# Reading a Nanobody Interface on a UPF0102 Protein

A glutamine sits beside a tyrosine on a helix of our target, carrying an amide that can both donate and accept hydrogen bonds. What does a surface like this ask of a binder? The target is the UPF0102 protein SAMN03080614_10395 from Proteinivoraceae, and the binder is a 126-residue nanobody.

Target sequence: MNKQQLAKNGEDIAAQYLQSQGLILIRKNFRCKLGEIDLILQDKETIVFCEVKTRTNLKFGDPLEAIDKKKLNKLVKLAQYYLITEKNNNPFRIDCVGIYIQGEDYFINWIKNCTL

Starting nanobody: QVQLVESGGGLVQPGGSLRLSCAASGSTSGKYSTGWYRQAPGKQRELVAHITGYGTRSYADSVKGRFTISRDNAKNTVYLQMNSLKPEDTAVYYCNELRVRPSYLDDGEGKVRLSWGQGTQVTVSS

Computed backbone of the complex, before any changes:
């Protein structure tokens, strides 16, 4: 087992996890002039735009996601831009995935609709 | 703790084929997903193919139609069949297993147990 590899590629770990939960991966690392979206997936008819955060410290709850409201608002704008550009009329939501690495253990906290 | 051993890497000419194996050992049960990742020199590791515990398969666009992931539950082994190999497929290939701990554990959140193999080199060169 390569331990430094466990600390990398948190976005791909999140993608693997979300797909194991039934979501379909559409795209990774979408970029445009307005910014960047980590993951774009589909949950039935809903298009899911997911922000991924990887941390190496223990995390109790997700206070940083409440503090990151500016980033979530930017992600809503990016999501709307993506959907318009792709001519996609499906409903969408914003999800957050926290990945917390403690030694060799991974803790995944998936928060659906984290803009509400 | 689950241990993963990749095998089947090597040197192959463009257009050739290789089959990678990811053999799992250890005391675990339940449904799990297996991912194949690759890392080329100077690049970040990327997910190439994925098979869920229920057998759903997915692939990166760059390998669709050329790579096939499959699982042999009796041998606890996941395979990546790589056909029509190109020089840009040259990389170290890693497998992992992602298992979700049951939610009845008292940590209050699902806990993912992730195991990685050591990697196997695939080189596509004339």
């Amino acid at each position: 087992m390569n331990k430094q590899q466990l600390a990398k590629n948190g976005e791909d770990i999140a993608a693997q996890y979300l797909q194991s939960q039934g979501l379909i991966l559409i795209r990774k690392n979408f970029r445009c002039k307005l910014g960047e979206i980590d993951l774009i997936l589909q949950d039935k008819e809903t298009i899911v735009f997911c922000e991924v955060k990887t941390r190496t410290n223990l995390k109790f709850g997700d206070p940083l996601e409440a503090i990151d409201k500016k980033k979530l608002n930017k992600l809503v704008k990016l999501a709307q831009y993506y959907l318009i550009t792709e001519k996609n009329n499906n409903p969408f939501r914003i999800d957050c995935v926290g990945i917390y690495i403690q030694g060799e253990d991974y803790f995944i906290n998936w928060i659906k609709n984290c803009t509400l | 703790q689950v241990q993963l051993v990749e095998s089947g890497g090597g040197l192959v000419q463009p257009g050739g084929s290789l089959r990678l194996s990811c053999a799992a050992s250890g005391s675990t049960s339940g449904k799990y997903s297996t991912g194949w990742y690759r890392q080329a020199p100077g690049k970040q590791r990327e997910l190439v193919a994925h098979i869920t515990g229920y057998g759903t398969r997915s692939y990166a666009d760059s390998v669709k139609g050329r790579f096939t992931i499959s699982r042999d539950n009796a041998k606890n082994t996941v395979y990546l069949q790589m056909n029509s190999l190109k020089p840009e497929d040259t990389a170290v290939y890693y497998c992992n297993e992602l298992r979700v701990r049951p939610s009845y554990l008292d940590d209050g959140e699902g806990k993912v147990r992730l195991s990685w193999g050591q990697g196997t080199q695939v080189t596509v060169s004339s």

Every structure and outcome here is computed, and none has been checked by experiment. Numbering runs sequentially along each chain, with no antibody scheme. Target residues are always marked as such; all others belong to the nanobody. Each mutant is built on and compared with the current lead, initially the starting sequence.

## Ser33Asp

What happens when Ser33 in CDR1 becomes aspartate?

Prediction: The mutation is predicted to be deleterious, and the starting design remains the current lead. Neither molecule is placed reliably on the target, so no contact can explain the difference.

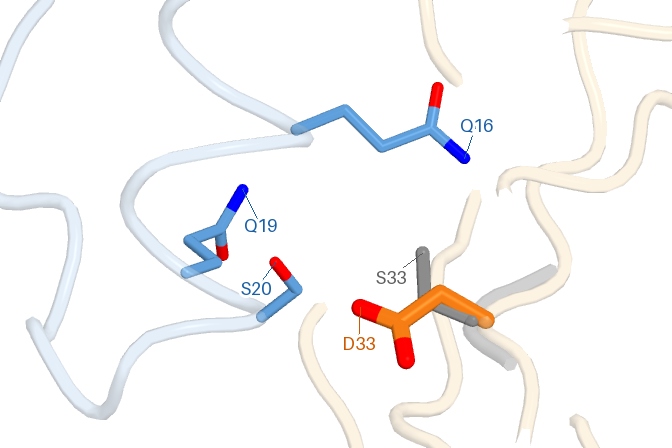
Ser33Asp is shown with target Gln16, Gln19 and Ser20, with the old side chain gray, the new one orange and target residues blue. Only one of the repeated predictions is pictured each time, with dashes for its possible hydrogen bonds; the text follows the consensus of the predictions, so the two can differ.

## Thr56Arg + Gly110Thr + Leu114Val

What if an arginine in CDR2 arrives with two β-branched residues in CDR3?

Prediction: The combination is predicted to be strongly beneficial and becomes the current lead. A credible pose now appears. Arg56 hydrogen-bonds to the backbone of target Gly22. Thr110 rests against target Tyr17 and forms a main-chain hydrogen bond with target Ile108. Val114 lies against target Ile13 and Tyr106, its backbone bonded to that of target Glu104.

This pattern suggests that CDR3 runs alongside a target strand, an extended shape that β-branched residues generally favor. Because the three mutations come together, none can claim the gain alone.

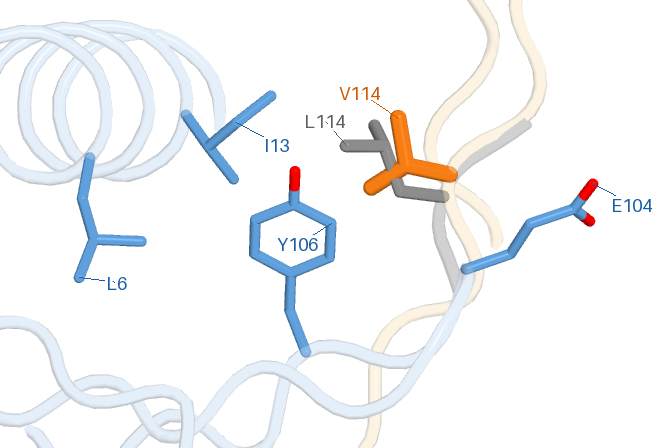
Leu114Val is shown with target Leu6, Ile13, Glu104 and Tyr106.

## Leu98Pro + Glu109Leu

How does CDR3 respond to proline at 98 and leucine at 109?

Prediction: This pair is predicted to be strongly deleterious. In the current lead, Leu98 contacts target Ile13, Gln16 and Tyr17, while Glu109 leans on target Phe107. The mutant has no dependable pose. Proline shortens the side chain's reach and constrains the backbone, a plausible cause, although Glu109Leu may contribute.

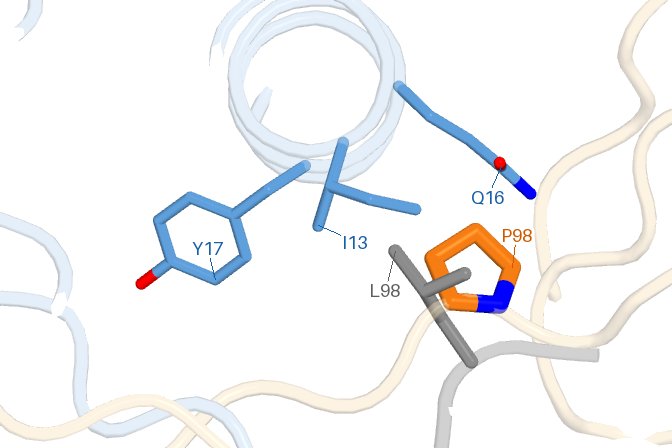
Leu98Pro is overlaid on the earlier pose beside target Ile13, Gln16 and Tyr17.

## Thr34Asn + Thr110Asp + Lys111Ile

Suppose CDR3 gains an acid and trades a lysine for isoleucine, while position 34 becomes asparagine. What follows?

Prediction: A strongly deleterious effect is predicted, and the placement becomes uncertain. Beforehand, Thr34 only grazes target Gln16, and Thr110 meets target Tyr17 and Ile108. Lys111 lies against target Phe107 and forms a salt bridge with target Asp105. Isoleucine cannot supply that charge, which makes it one suspect among three.

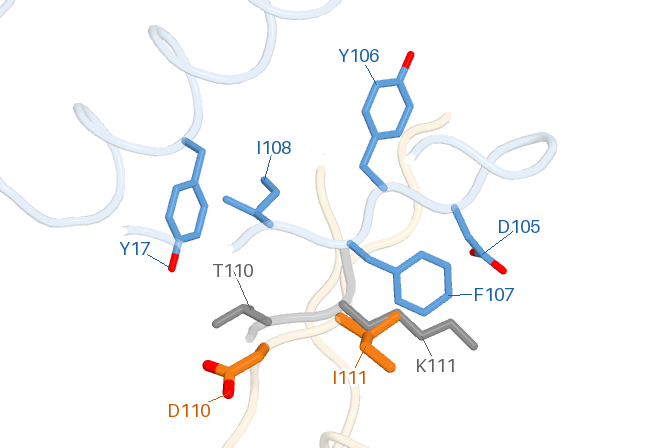
Thr110Asp + Lys111Ile is overlaid on the earlier pose with target Tyr17, Asp105, Phe107 and Ile108.

## Ser33Asp on the current lead

What does aspartate at 33 do in this background?

Prediction: Here it is predicted to be beneficial, and it is carried forward. Ser33 only brushes target Gln16 and Ser20, whereas Asp33 settles against target Ser20. Elsewhere, Tyr37 gains contact with target Gln16 and Leu47 gains a backbone hydrogen bond with target Lys28, while Leu98 leaves target Tyr17.

The slightly longer polar side chain may help seat the nanobody on the helix. The same mutation has now gone both ways, perhaps because it helps only once a pose is established.

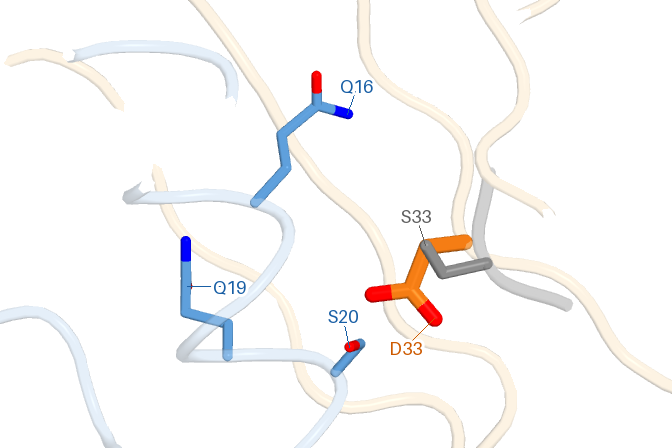
Ser33Asp is shown beside target Gln16, Gln19 and Ser20.

## Thr34Phe + Tyr54Ser

What comes of adding an aromatic ring to CDR1 and removing one from CDR2?

Prediction: Together these mutations are predicted to be beneficial, and both join the current lead. Phe34 skims target Gln16 just as threonine does, and neither residue at 54 holds a lasting contact. His50 moves its hydrogen bond from target Gln19 to target Gln16.

Direct contacts do not explain the gain. Position 34 usually faces a nanobody's core, so better internal packing is possible, but neither mutation is tested alone.

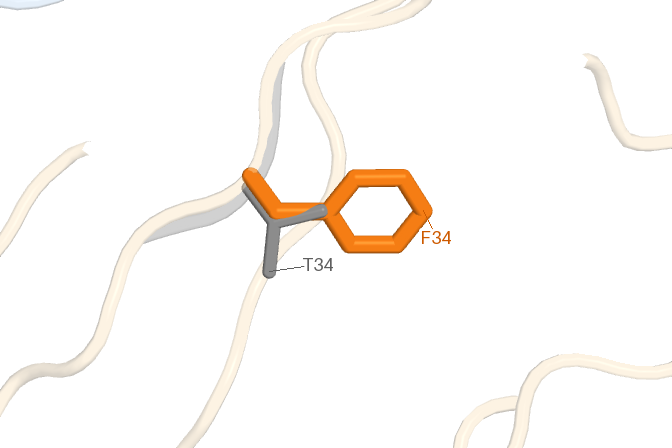
Thr34Phe is shown with no target residue near enough to draw.

## Leu105Tyr + Lys111Ile

How does the nanobody fare with tyrosine at 105 and isoleucine at 111?

Prediction: The result is predicted to be strongly deleterious, with no trustworthy pose. Leu105 has no persistent target contact to lose, whereas Lys111 engages target Asp105 and Phe107. Suspicion again falls on removing the lysine, though a double mutant cannot settle the matter.

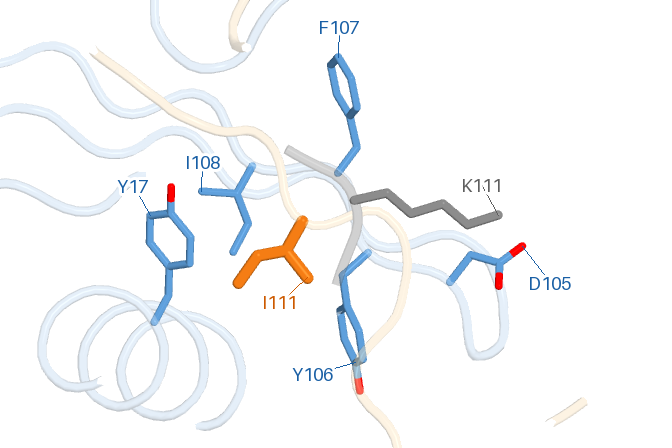
Lys111Ile is shown with target Tyr17, Asp105, Tyr106, Phe107 and Ile108.

## Phe34Leu + Leu98Phe + Val112Thr

What if positions 34 and 98 exchange side chains and Val112 becomes threonine?

Prediction: These mutations are predicted to be strongly deleterious. In the current lead, Phe34 hardly reaches target Gln16, while Leu98 presses against it. Val112 contacts target Tyr17 and Ile108 and pairs its backbone with target Tyr106.

The mutant cannot be placed with confidence. Threonine would put a hydroxyl into a largely nonpolar contact, and phenylalanine might crowd the helix, but the three effects cannot be separated.

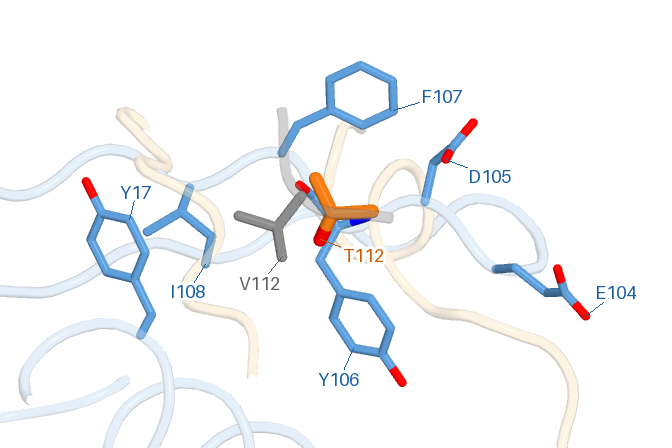
Val112Thr is overlaid on the earlier pose among target residues including Tyr17, Tyr106 and Ile108.

## Val112Leu

What does one extra carbon at 112 do?

Prediction: Leucine is predicted to be deleterious, so valine stays. Leu112 keeps the contacts with target Tyr17 and Ile108 and the backbone bond to target Tyr106, and now also packs against that residue. Thr110 gains a hydrogen bond to target Tyr17, His50 switches from target Gln16 to Gln19, and Gln44 loses target Gln4 and Gln5.

More local contact need not mean a better interface. The longer side chain may shift the whole nanobody on the site.

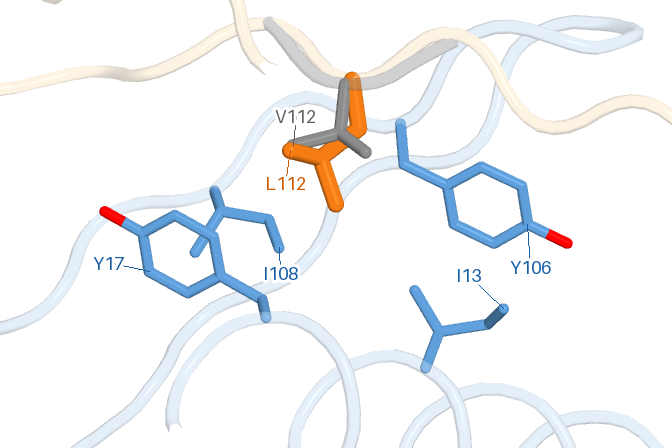
Val112Leu is shown with target Ile13, Tyr17, Tyr106 and Ile108.

## Tyr104Pro + Thr110Asp

What should we expect from proline at 104 together with aspartate at 110?

Prediction: The pair is predicted to be neutral and is not kept. Position 104 has no stable target contact in either form. Asp110 preserves threonine's packing against target Tyr17 and its backbone bond to target Ile108, adding a hydrogen bond to the tyrosine. Glu109 picks up target Ile108 and Asn109.

The role of position 110 may rest partly on its backbone, which either residue can supply.

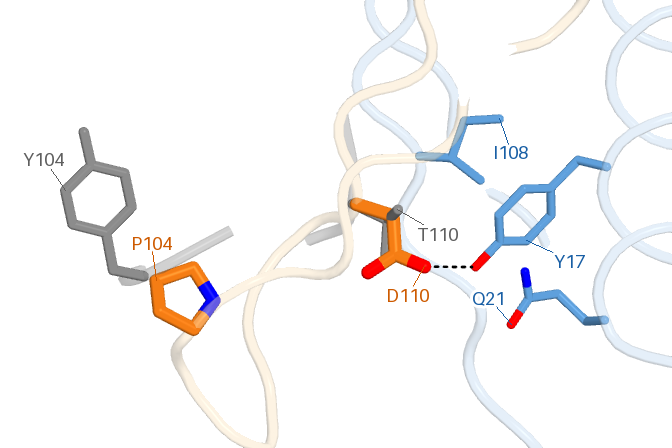
Tyr104Pro + Thr110Asp is shown with target Tyr17, Gln21 and Ile108.

## Arg56Tyr + Asn96Tyr + Leu98Phe

How does the site receive three new aromatic rings?

Prediction: The trio is predicted to be strongly deleterious. Before mutation, Arg56 rests on target Ile24, Asn96 hydrogen-bonds to target Gln16, and Leu98 packs against the same glutamine. Afterward, no reliable pose emerges. Rings at 96 and 98 could crowd target Gln16 while removing its amide partner, though the change at 56 may also matter.

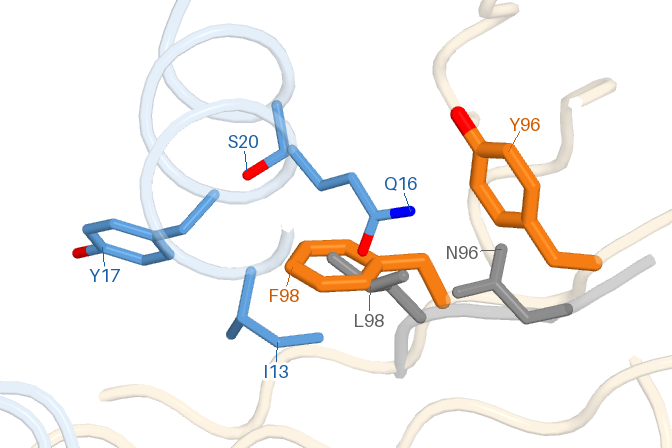
Asn96Tyr + Leu98Phe is shown with target Ile13, Gln16, Tyr17 and Ser20.

## Lys111Ile

What does isoleucine at 111 do by itself?

Prediction: Alone, it is predicted to be strongly deleterious. The salt bridge to target Asp105 and the packing against target Phe107 disappear, and Ile111 instead meets target Ile26, suggesting a rearranged interface. Gln44 also loses target Gln4, and His50 loses its bond to target Gln16.

This mutant isolates the lysine. It probably suits this spot because it offers both a hydrocarbon stem for the aromatic ring and a positive tip for the acid.

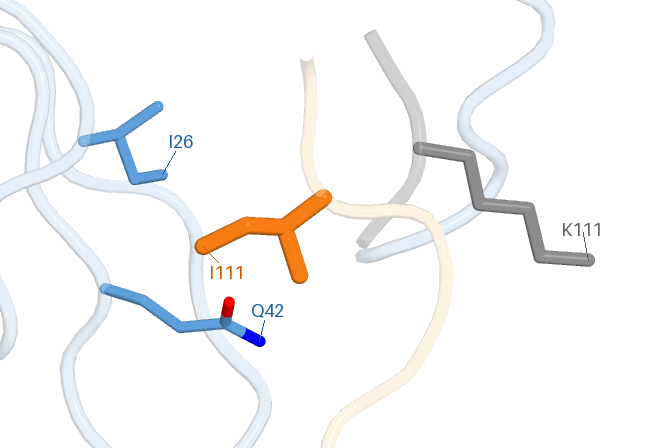
Lys111Ile is shown with target Ile26 and Gln42, the old binder overlaid on the new pose.

## Leu105Tyr

And what does tyrosine at 105 do by itself?

Prediction: This mutation is predicted to be neutral, leaving the current lead in place. Neither side chain holds on to the target, so the earlier loss with Leu105Tyr + Lys111Ile is best attributed to Lys111Ile. His50 trades its bond to target Gln16 for one to target Gln19, which suggests that either partner will serve.

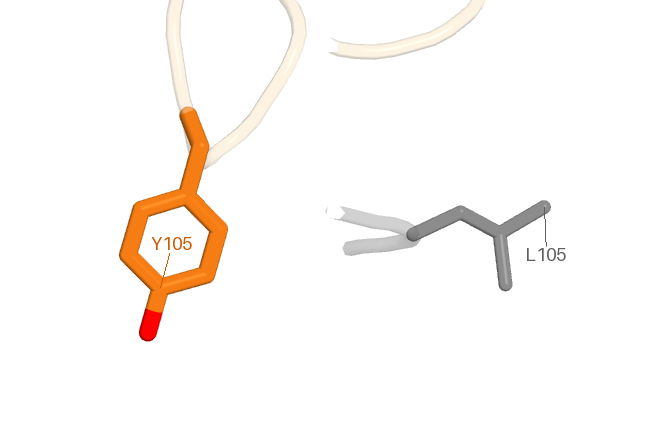
Leu105Tyr is shown with the old binder overlaid on the new pose and no target residue within drawing range.

## Gly35Ser + Leu98Asp + Gly108Pro

What happens when two glycines are replaced and Leu98 becomes aspartate?

Prediction: The set is predicted to be strongly deleterious, and no convincing pose remains. In the current lead, Gly35 lightly touches target Gln16, Gly108 grazes target Ile108 and Asn109, and Leu98 sits against target Gln16.

Aspartate would put a charge where leucine packs, and replacing glycines restricts space and backbone freedom. Every mutant that replaces Leu98 fares badly, but each carries other mutations too.

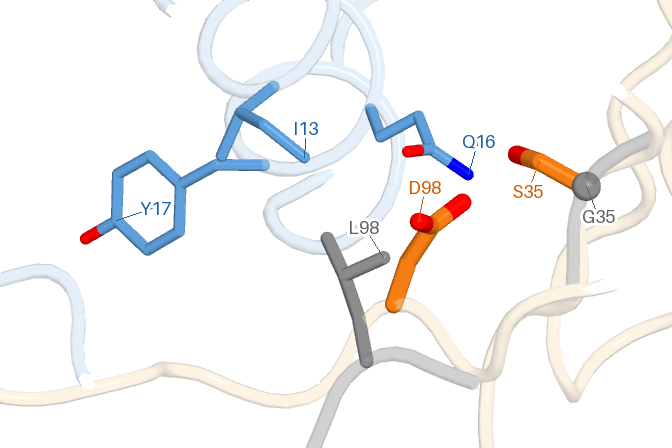
Gly35Ser + Leu98Asp is overlaid on the earlier pose with target Ile13, Gln16 and Tyr17.

## Tyr32His + Lys111Ile

How does histidine at 32 combine with isoleucine at 111?

Prediction: The two are predicted to be strongly deleterious, leaving the pose unresolved. Tyr32 has no regular target partner, while Lys111 holds target Asp105 and Phe107. Since Lys111Ile alone causes a large loss, it could account for this one.

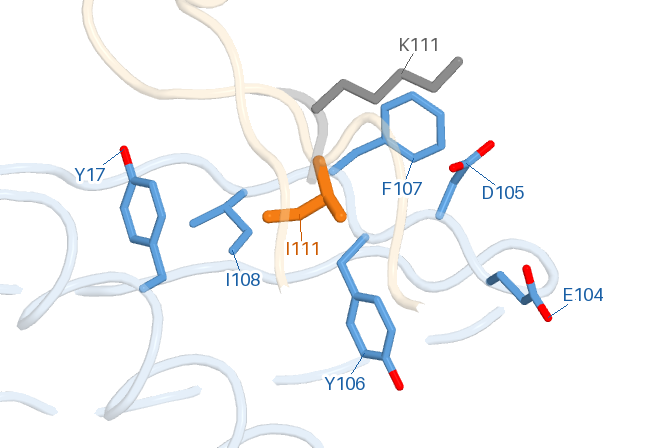
Lys111Ile is overlaid on the earlier pose among target residues including Tyr17, Asp105 and Phe107.

## Gly30Ser

What is the effect of giving position 30 a small polar side chain?

Prediction: Serine is predicted to be neutral, and glycine is retained. Neither makes a sustained contact with the target, so this part of CDR1 appears to lie outside the interface.

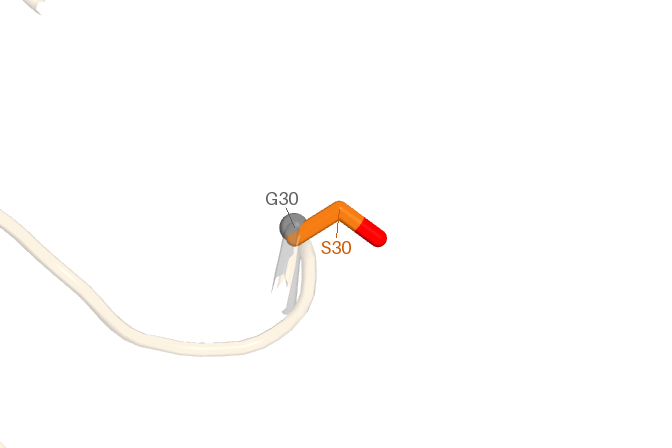
Gly30Ser is shown with no target residue close enough to include.

## Tyr32His

How does histidine at 32 behave as a single mutation?

Prediction: The effect is predicted to be neutral, and the current lead stands. Neither ring engages the target consistently. Gln44 loses target Gln4 and Glu109 loses target Phe107 at no evident cost, suggesting that those contacts are dispensable. The result also points to Lys111Ile as the harmful half of Tyr32His + Lys111Ile.

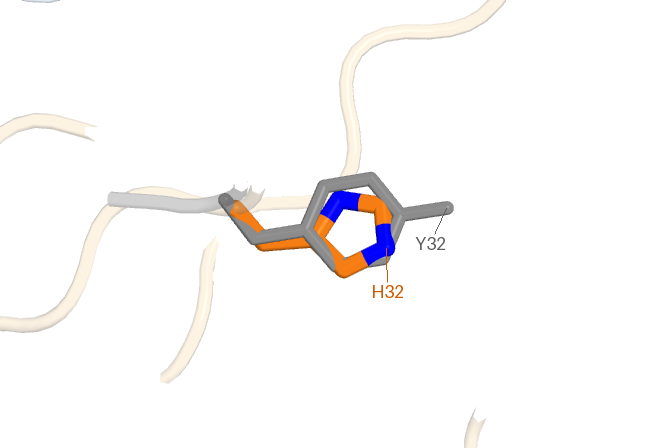
Tyr32His is shown without target residues, none being near enough to draw.

## Asp33Pro

What if position 33 takes a proline?

Prediction: Proline is predicted to be deleterious, so aspartate stays. Both residues lie against target Ser20. However, Leu47 loses its backbone bond with target Lys28 and His50 its bond to target Gln16, while Leu98 regains target Tyr17.

This partly reverses the shifts that accompany Ser33Asp. Proline's rigid ring may reshape CDR1 and alter how the nanobody sits.

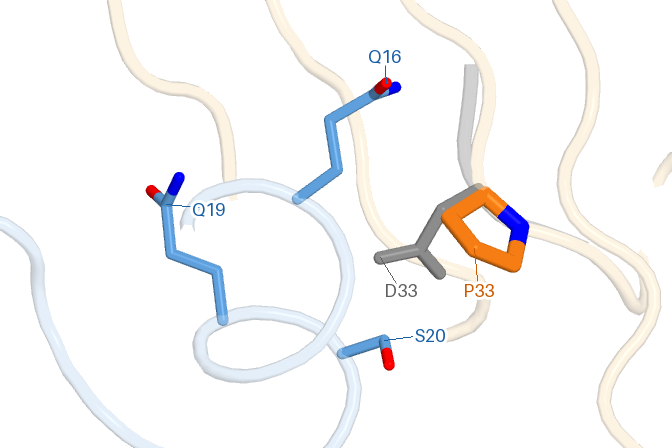
Asp33Pro is shown with target Gln16, Gln19 and Ser20.

## What does this target want from a binder?

The best design overall carries Ser33Asp + Thr34Phe + Tyr54Ser + Thr56Arg + Gly110Thr + Leu114Val. It is predicted to be far better than the start, with a confidently modelled interface.

Final nanobody: QVQLVESGGGLVQPGGSLRLSCAASGSTSGKYDFGWYRQAPGKQRELVAHITGSGRRSYADSVKGRFTISRDNAKNTVYLQMNSLKPEDTAVYYCNELRVRPSYLDDGETKVRVSWGQGTQVTVSS

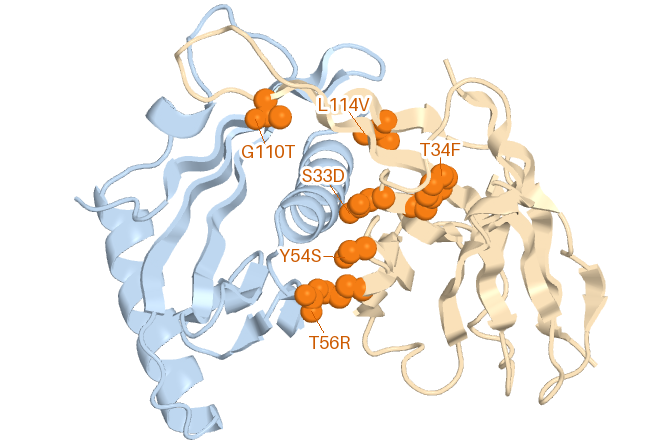
The whole complex is shown with the target pale blue, the binder pale orange and side chains that differ from the start as orange spheres.

The predictions favor a CDR3 that pairs like a strand, with the backbones of Thr110, Val112 and Val114 bonded to target Ile108, Tyr106 and Glu104, respectively. The clearest side-chain preference is lysine at 111, against target Phe107 and Asp105; Arg113 forms another salt bridge to that aspartate. Compact valines at 112 and 114 cover the nonpolar patch of target Ile13, Tyr17, Tyr106 and Ile108, while position 110 appears to accept threonine or aspartate.

On the helix, the favored arrangement surrounds target Gln16 with hydrogen bonds from Tyr37, His50 and Asn96 and packing from Leu98. Once this pose exists, aspartate is preferred at 33, beside target Ser20. The framework participates too, with Gln44 against target Gln4, Gln5 and Lys8, and Leu47 reaching target Asp12, Gln16 and Lys28.

The predictions argue against isoleucine at 111, leucine at 112 and proline at 33. Less certainly, because the mutations come in groups, they disfavor aromatic bulk at 96 or 98, proline or an acid at 98, and threonine at 112. The changes tried at 30, 32, 104 and 105 appear to matter little, so the priority is to preserve the paired strand, its lysine and the fit around target Gln16.